Q: The target is an HPF/RaiA family ribosome-associated protein from Spartinivicinus, possibly just one domain of it: MNINISLRNLSDNGEIINYIDHRLSFAFARTFDKIAHASITLSNINGPKGGIDKQCQIILKPIGMRKIVVSEKQESLRQAIDQCLHRASQCLNRKVKRKQVLFRKQQQKATLHSVSLVS

The starting nanobody, numbered sequentially along its chain: QVQLQESGGGLVQAGGSLRLSCAASGSISGIGAGGWYRQAPGKEREFVAGILLGLKIEYADSVKGRFTISRDNAKNTVYLQMNSLKPEDTAVYYCAVVPLRNLQFNGFRESDFDYWGQGTQVTVSS

Here is the predicted structure of the unmutated complex.
């Protein structure tokens, strides 16, 4: 898996970096081998005073599937990371499950075709 | 910038163990990717082990099952635990690091690492 992590307009003494490292380990532990590329961008957005000004964007390119793009804006960067990873993982799991169902149907069709040829 | 200091090398008998440490200092707030390479006399530098976040660990086939790479971001340190050492493991060992902040990682190739240590000698006697 190729990975890119970018921080924009953020000053961090390691707390957010360690947080994203920890969360990535759990979010993609089972699906790591199914992802060709992951891009994670963490931003401080200059929005209205006292508003939602932290953004996380995740772009996943699963092997053999269309890319997944999710973005979250929250008051805290941790909340943005959490919601973004949850949505990205959920979308990836649905795509992987859908591909497995399609593969089983193709195997069933191929098996029936092979039985026909023998007869 | 970032400076890497390797330690833990030395002379050990075959079948023995060593633990290499690579401490990163300077403007670093975490290790995104870490790697160990080695160069034996008269040979090209070769990949030994690599670690990407908590996501991926790779080993050269020649060390798989004997060596363990790890990192400790609280200490900004990458480790290589080397067990069941053989004379053919004799080399200068180099650590390499990509910081976690603004990590761009495309694989465990020498050109993908931003910072390199000066190397530490490991000698395994028969």
């Amino acid at each position: 898996m190729n990975i890119n992590i970018s921080l924009r307009n953020l000053s961090d003494n390691g707390e957010i970096i360690n947080y994203i490292d920890h969360r990535l380990s759990f979010a993609f532990a089972r699906t790591f081998d199914k992802i060709a590329h992951a891009s994670i961008t963490l931003s401080n957005i200059n929005g209205p005073k006292g508003g939602i000004d932290k953004q996380c964007q995740i772009i996943l390119k699963p092997i053999g599937m269309r890319k997944i793009v999710v973005s979250e804006k929250q008051e805290s960067l941790r909340q943005a990371i959490d919601q973004c990873l949850h949505r990205a993982s959920q979308c990836l799991n649905r795509k992987v499950k859908r591909k497995q169902v399609l593969f089983r149907k193709q195997q069933q069709k191929a098996t029936l075709h092979s039985v026909s040829l023998v007869s | 910038q970032v400076q890497l200091q390797e330690s833990g090398g030395g002379l050990v008998q075959a079948g023995g163990s060593l633990r290499l440490s690579c401490a990163a200092s300077g403007s670093i707030s975490g290790i995104g990717a870490g790697g160990w390479y080695r160069q034996a006399p008269g040979k090209e530098r070769e990949f030994v082990a690599g670690i990407l976040l908590g996501l991926k660990i790779e080993y050269a086939d020649s060390v798989k099952g004997r060596f363990t790479i790890s990192r400790d971001n609280a200490k900004n340190t990458v480790y290589l635990q080397m067990n069941s050492l053989k004379p053919e493991d004799t080399a200068v060992y180099y650590c390499a690091v990509v910081p976690l902040r603004n990590l761009q990682f495309n694989g465990f190739r020498e050109s993908d690492f931003d910072y390199w240590g000066q190397g530490t000698q490991v000698t395994v006697s028969s």

A: Every structure and outcome here is computed, and none rests on a binding measurement.

Q: What do Leu52Val in the nanobody's CDR2 and Phe105Thr in its CDR3 do?

A: Predicted affinity decreases sharply. Both original side chains rest against target Ile3, and Phe105 also forms a backbone hydrogen bond with it. The candidate cannot be placed reliably on the target. Shrinking both residues probably strips nonpolar cover from Ile3, though their effects cannot be separated.

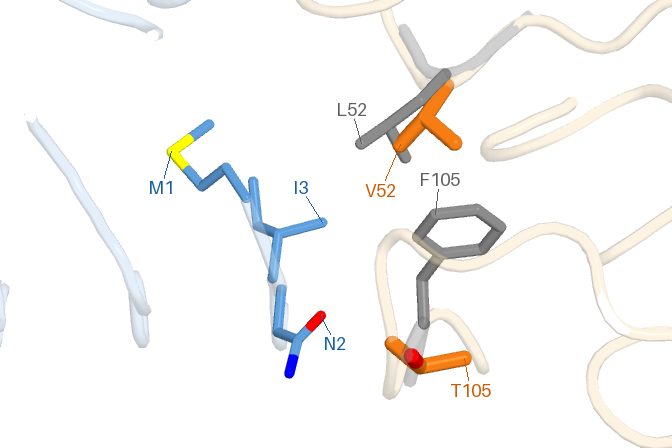
Phe105Thr and Leu52Val near target Met1, Asn2 and Ile3, with the candidate overlaid on the earlier pose, old side chains gray, new ones orange and target residues blue. Each close-up shows one of several predicted models, with close polar atoms joined by dashes; a bond that most other predictions lack is treated as absent in the text.

Q: How about Leu53Arg in CDR2 with Leu100Arg in CDR3?

A: Predicted binding is greatly reduced. Leu53 grazes target Ile3, Ile5, Asp21 and Leu24, while Leu100 lies against target Ile17. No dependable pose emerges with the arginines, whose long, charged side chains plausibly suit this mostly hydrophobic surface poorly.

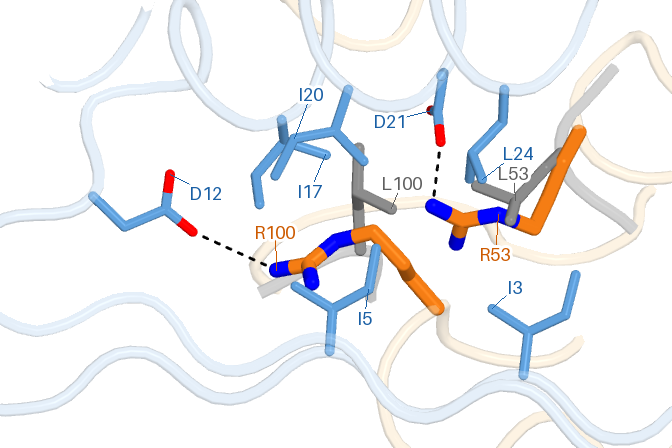
Leu53Arg and Leu100Arg with target Ile3, Ile5, Ile17, Asp21 and Leu24.

Q: And Lys56Leu in CDR2 with Leu103Val in CDR3?

A: The pair is predicted to weaken binding. Lys56 leans on target Phe32. Leu103 covers target Ile3 and Ile5 and bonds to Ile5 backbone to backbone, as paired strands do. The candidate's placement is too uncertain to show new contacts or reveal which edit is responsible.

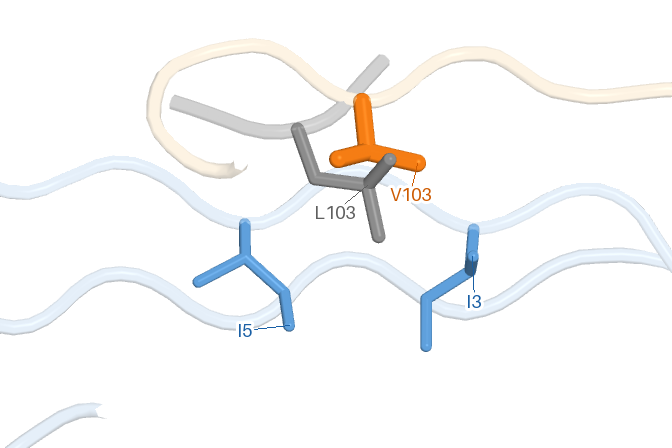
Leu103Val beside target Ile3 and Ile5.

Q: What comes of Ser29Leu in CDR1 with Arg101Gln in CDR3?

A: Predicted affinity increases, and this candidate becomes the running best. Ser29 only skims target Asp12, Asn13, Gly14 and Ile17, whereas the larger leucine settles against Asp12. Arg101 contacts target Leu7 and hydrogen-bonds to the backbone of target Leu10; glutamine loses that bond and touches the target only lightly. The added CDR1 packing may outweigh the loss, but neither edit is seen alone.

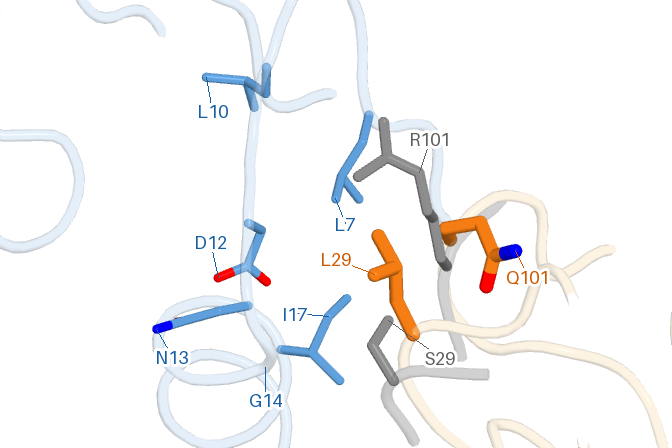
Arg101Gln and Ser29Leu with target Leu7, Leu10, Asp12 and Ile17.

Q: From there, what about Asn102Thr and Leu103Val, both in CDR3?

A: The predicted effect is negative. Asn102 just brushes target Ile5 in the running best, and threonine makes no lasting contact. Val103 gives up leucine's close fit to target Ile3 and Ile5, along with the backbone bond. Binder Leu53 and Leu55 pick up contacts with target Ile3 and Leu24, respectively, but these apparently cannot offset a looser hold on the strand.

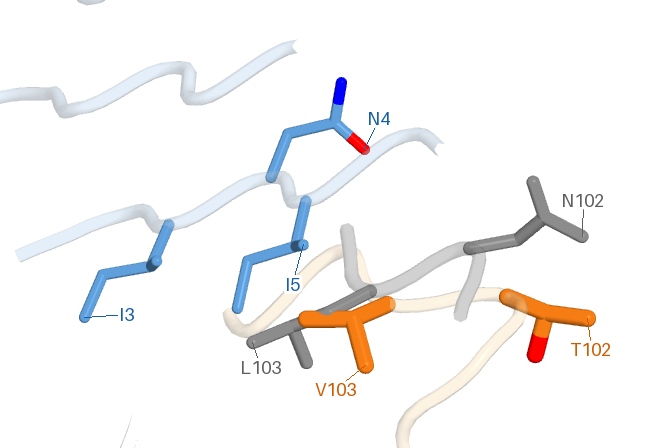
Leu103Val and Asn102Thr along target Ile3, Asn4 and Ile5.

Q: How do Gly54Leu in CDR2 and Asn106His in CDR3 fare?

A: Predicted affinity is lower. The Gly54 backbone hydrogen-bonds to Asp21 and Ser25 on the target helix. Leucine keeps only the Asp21 bond, while pressing against target Asp21 and His22. His106 loses asparagine's hydrogen bond to target Asn2. Binder Leu55 also comes away from target Phe28, and binder Phe105 from target Ile3, so the new packing seems to cost more than it adds.

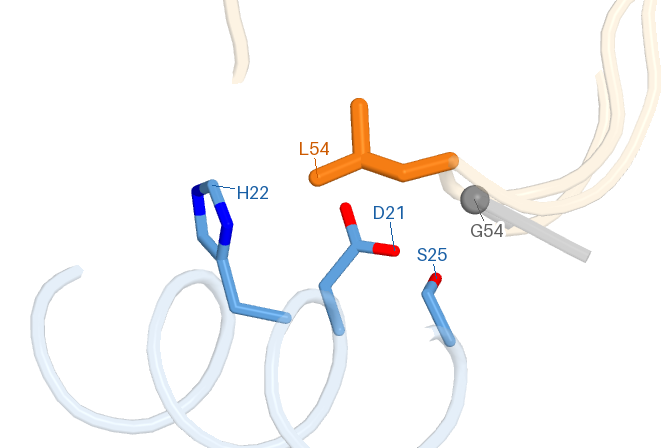
Gly54Leu beside target Asp21, His22 and Ser25.

Q: What does Lys56Gln in CDR2 do alone?

A: Predicted binding is improved, so the edit joins the running best. Glutamine keeps lysine's contact with target Phe32 and adds a hydrogen bond to the backbone of target Met1. A neutral amide can lie against an aromatic ring while serving a polar partner, which likely explains the gain.

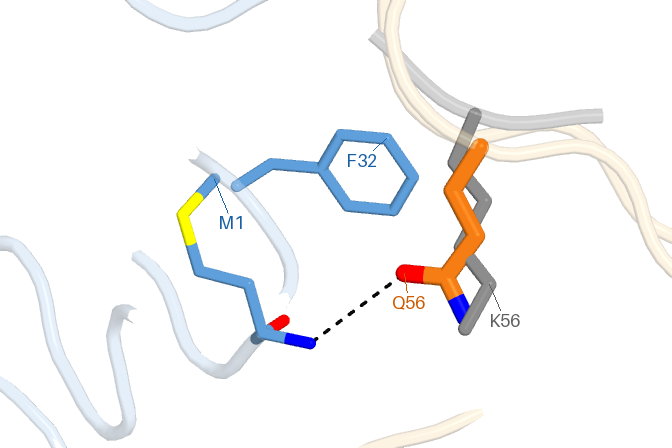
Lys56Gln with target Met1 and Phe32.

Q: And Leu53Ile in CDR2?

A: It is predicted to weaken binding substantially. Leucine has only glancing contacts with target Ile3, Asp21, Leu24 and Ser25. Isoleucine sits more firmly against Asp21 and Leu24, and binder Leu100 gains contact with target Ile5. These contacts do not explain the drop. Branching close to the backbone might strain the loop, but that is conjecture.

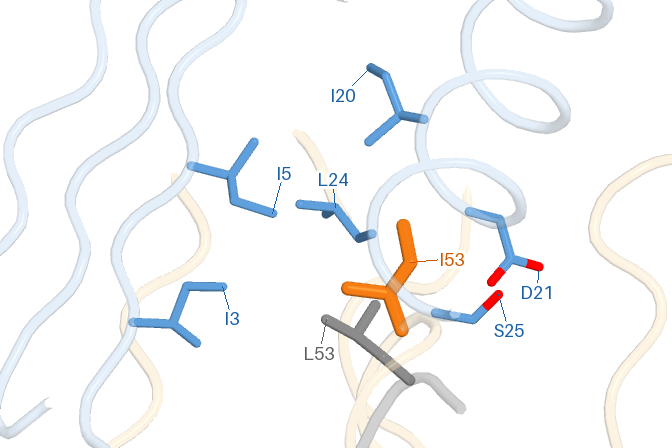
Leu53Ile among target Ile3, Ile5, Ile20, Asp21, Leu24 and Ser25.

Q: What about Val98Ile with Asp114Gln, at opposite ends of CDR3?

A: The predicted effect is positive, and both edits are carried into the running best. Neither position has a persistent target contact before or after, so the interface offers no direct explanation. A larger hydrophobic side chain or the removal of a negative charge could influence how the loop is held.

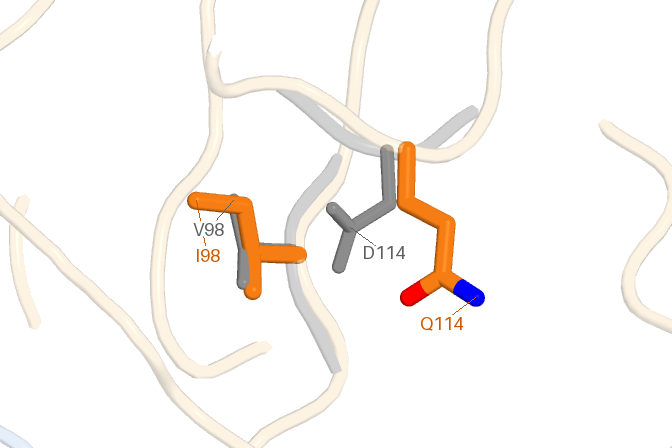
Val98Ile and Asp114Gln, with no target residue near enough to be drawn.

Q: How does CDR3 respond to Leu103Ile with Phe105Ile?

A: Predicted affinity is far lower. Leu103 and Phe105 bond to the backbones of target Ile5 and Ile3, respectively, and together cover those side chains. The isoleucines lose both bonds, with Ile103 merely grazing target Ile3 and Ile105 target Met1. In CDR2, the Gly54 hydrogen bond moves from target Ser25 to Asp21, and Leu55 leaves Ser25. The strand pairing seems to need particular shapes as well as hydrophobicity.

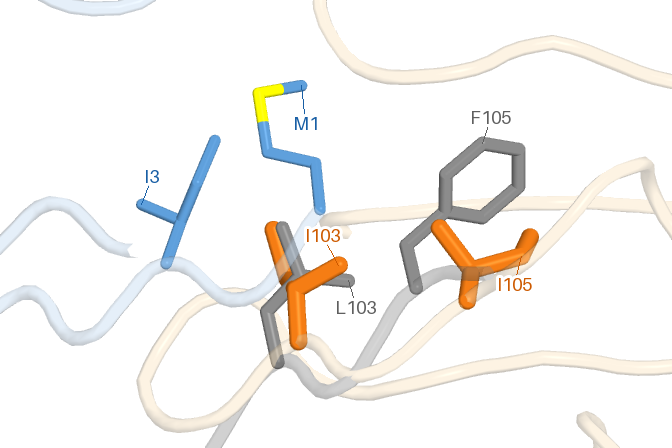
Leu103Ile and Phe105Ile near target Met1 and Ile3, with the old binder overlaid on the new pose.

Q: What follows from Leu53Tyr with Gly54Lys in CDR2?

A: Predicted binding is severely reduced. In the running best, Leu53 lightly touches target Ile3 and the helix, while the Gly54 backbone bonds to target Ser25. The candidate has no trustworthy pose. Two larger side chains may crowd the place where this loop meets the helix.

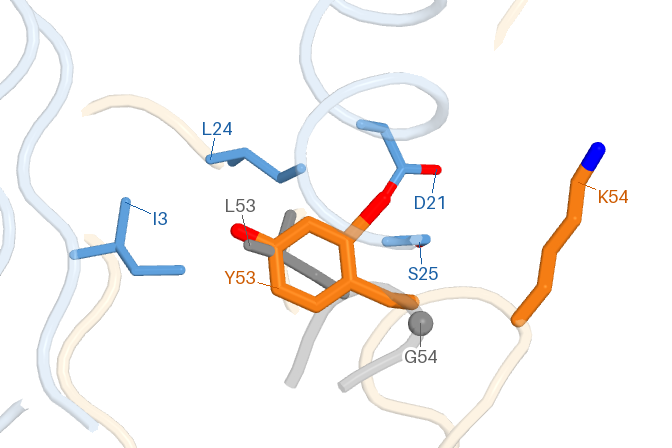
Leu53Tyr and Gly54Lys with target Ile3, Asp21, Leu24 and Ser25.

Q: And Gly54Ala on its own?

A: Predicted affinity decreases. Alanine retains glycine's backbone hydrogen bond to target Ser25, so the contacts leave the loss unexplained. The loop may need a backbone conformation that glycine adopts most easily, which would also fit the candidates carrying leucine or lysine here.

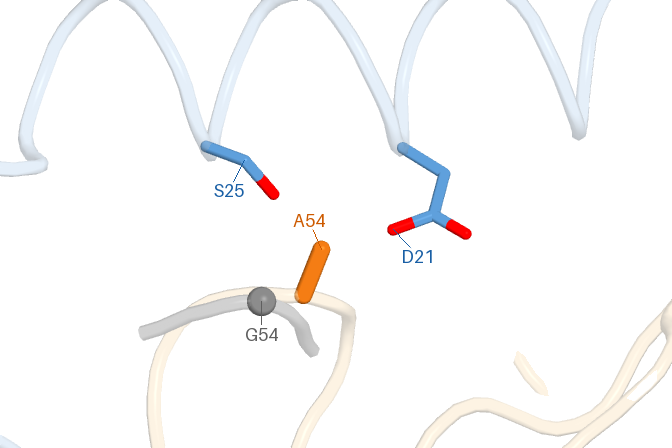
Gly54Ala beside target Asp21 and Ser25.

Q: What happens with Leu103Val alone?

A: The predicted effect is strongly negative. Valine keeps the backbone bond and side-chain contact with target Ile5 but no longer reaches target Ile3. Binder Gly54 loses its bond to target Ser25, although binder Asn102 gains a backbone bond with Ile5 and binder Leu55 meets target Met1. Leucine's ability to span both isoleucines appears important, consistent with every other candidate edited at this position.

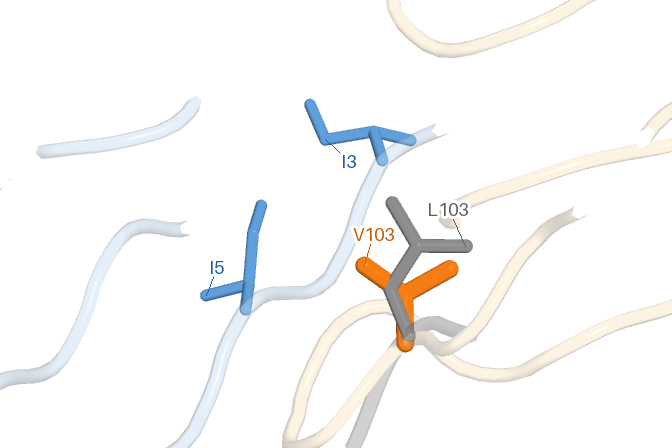
Leu103Val with target Ile3 and Ile5.

Q: How about Leu29Thr in CDR1 with Gly54Phe in CDR2?

A: Together they are predicted to weaken binding greatly. In the running best, Leu29 nestles against target Asp12 and Ile17, and Gly54 bonds to target Ser25. Where the candidate sits is unresolved. Threonine offers less nonpolar surface and phenylalanine adds bulk beside the helix, so either could contribute.

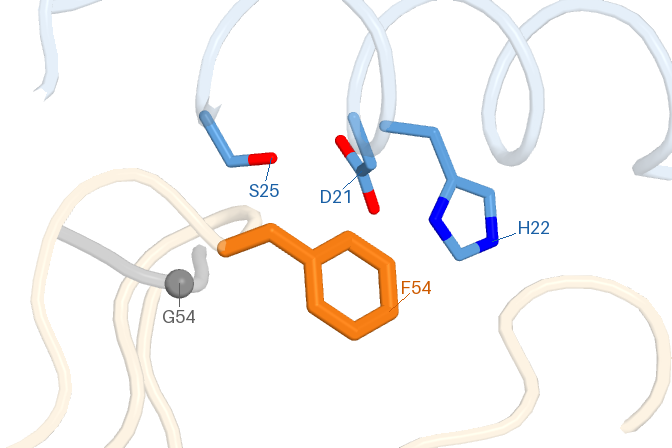
Gly54Phe beside target Asp21, His22 and Ser25.

Q: And Leu55Ala in CDR2 with Phe105Leu in CDR3?

A: Predicted affinity is much lower, and the binder shifts position. Leu55 lies across target Ser25 and Phe28, whereas alanine only skims Ser25. Leu105 loses phenylalanine's hold on target Ile3 and bonds to the target Met1 backbone instead. The strand pairing slips by two residues, with binder Leu103 now bonding to target Ile3 and binder Gln101 to target Ile5. Binder Leu53 gains contact with Ile3, but binder Leu52 loses it and binder Leu29 leaves target Asp12. The larger side chains may help keep the strands in register.

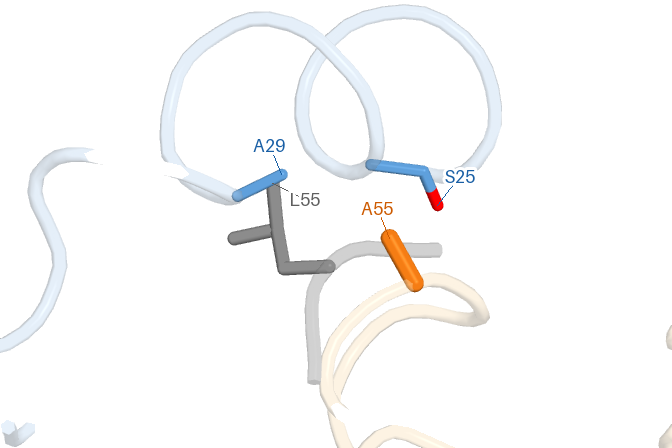
Leu55Ala near target Ser25 and Ala29, with the old binder overlaid on the new pose.

Q: Which design is best overall?

A: It is the one carrying Ser29Leu, Lys56Gln, Val98Ile, Arg101Gln and Asp114Gln. Its predicted binding is greatly improved over the start, though the modelled interface is only moderately certain.

Its sequence is: QVQLQESGGGLVQAGGSLRLSCAASGSILGIGAGGWYRQAPGKEREFVAGILLGLQIEYADSVKGRFTISRDNAKNTVYLQMNSLKPEDTAVYYCAVIPLQNLQFNGFRESDFQYWGQGTQVTVSS

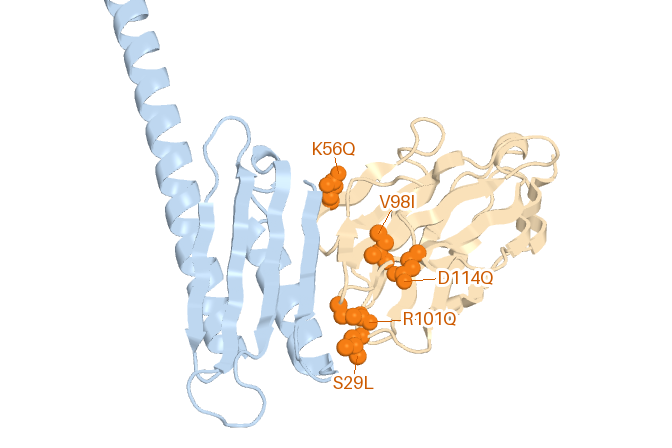
The whole final complex, with the target pale blue, the binder pale orange and side chains that differ from the start as orange spheres.

Q: What does this target want from a binder?

A: The predictions favor a CDR3 that pairs with the target's N-terminal strand and covers its hydrophobic side chains. Binder Leu103 spans target Ile3 and Ile5, while binder Phe105 and Leu52 close around Ile3. The evidence is clearest for leucine at 103, since the other two are only edited in pairs.

Along the target helix, the predictions favor leucine at binder position 53, glycine at 54, leucine at 55 against target Phe28, and a neutral amide at 56 that reaches target Phe32 and Met1. Binder Leu29 and Leu100 supply nonpolar contact with target Ile17. Framework Arg71 and Asn73 meet target Asp21 with a salt bridge and a hydrogen bond, though neither is varied. Binder Gln101, against target Leu7, is favored only together with Leu29, and Ile98 and Gln114 only as a pair.

The predictions disfavor shrinking the hydrophobic anchors, branching near the backbone at binder positions 53 and 103, adding a side chain at 54, and putting arginines at both 53 and 100. Extra contacts alone do not ensure higher predicted affinity.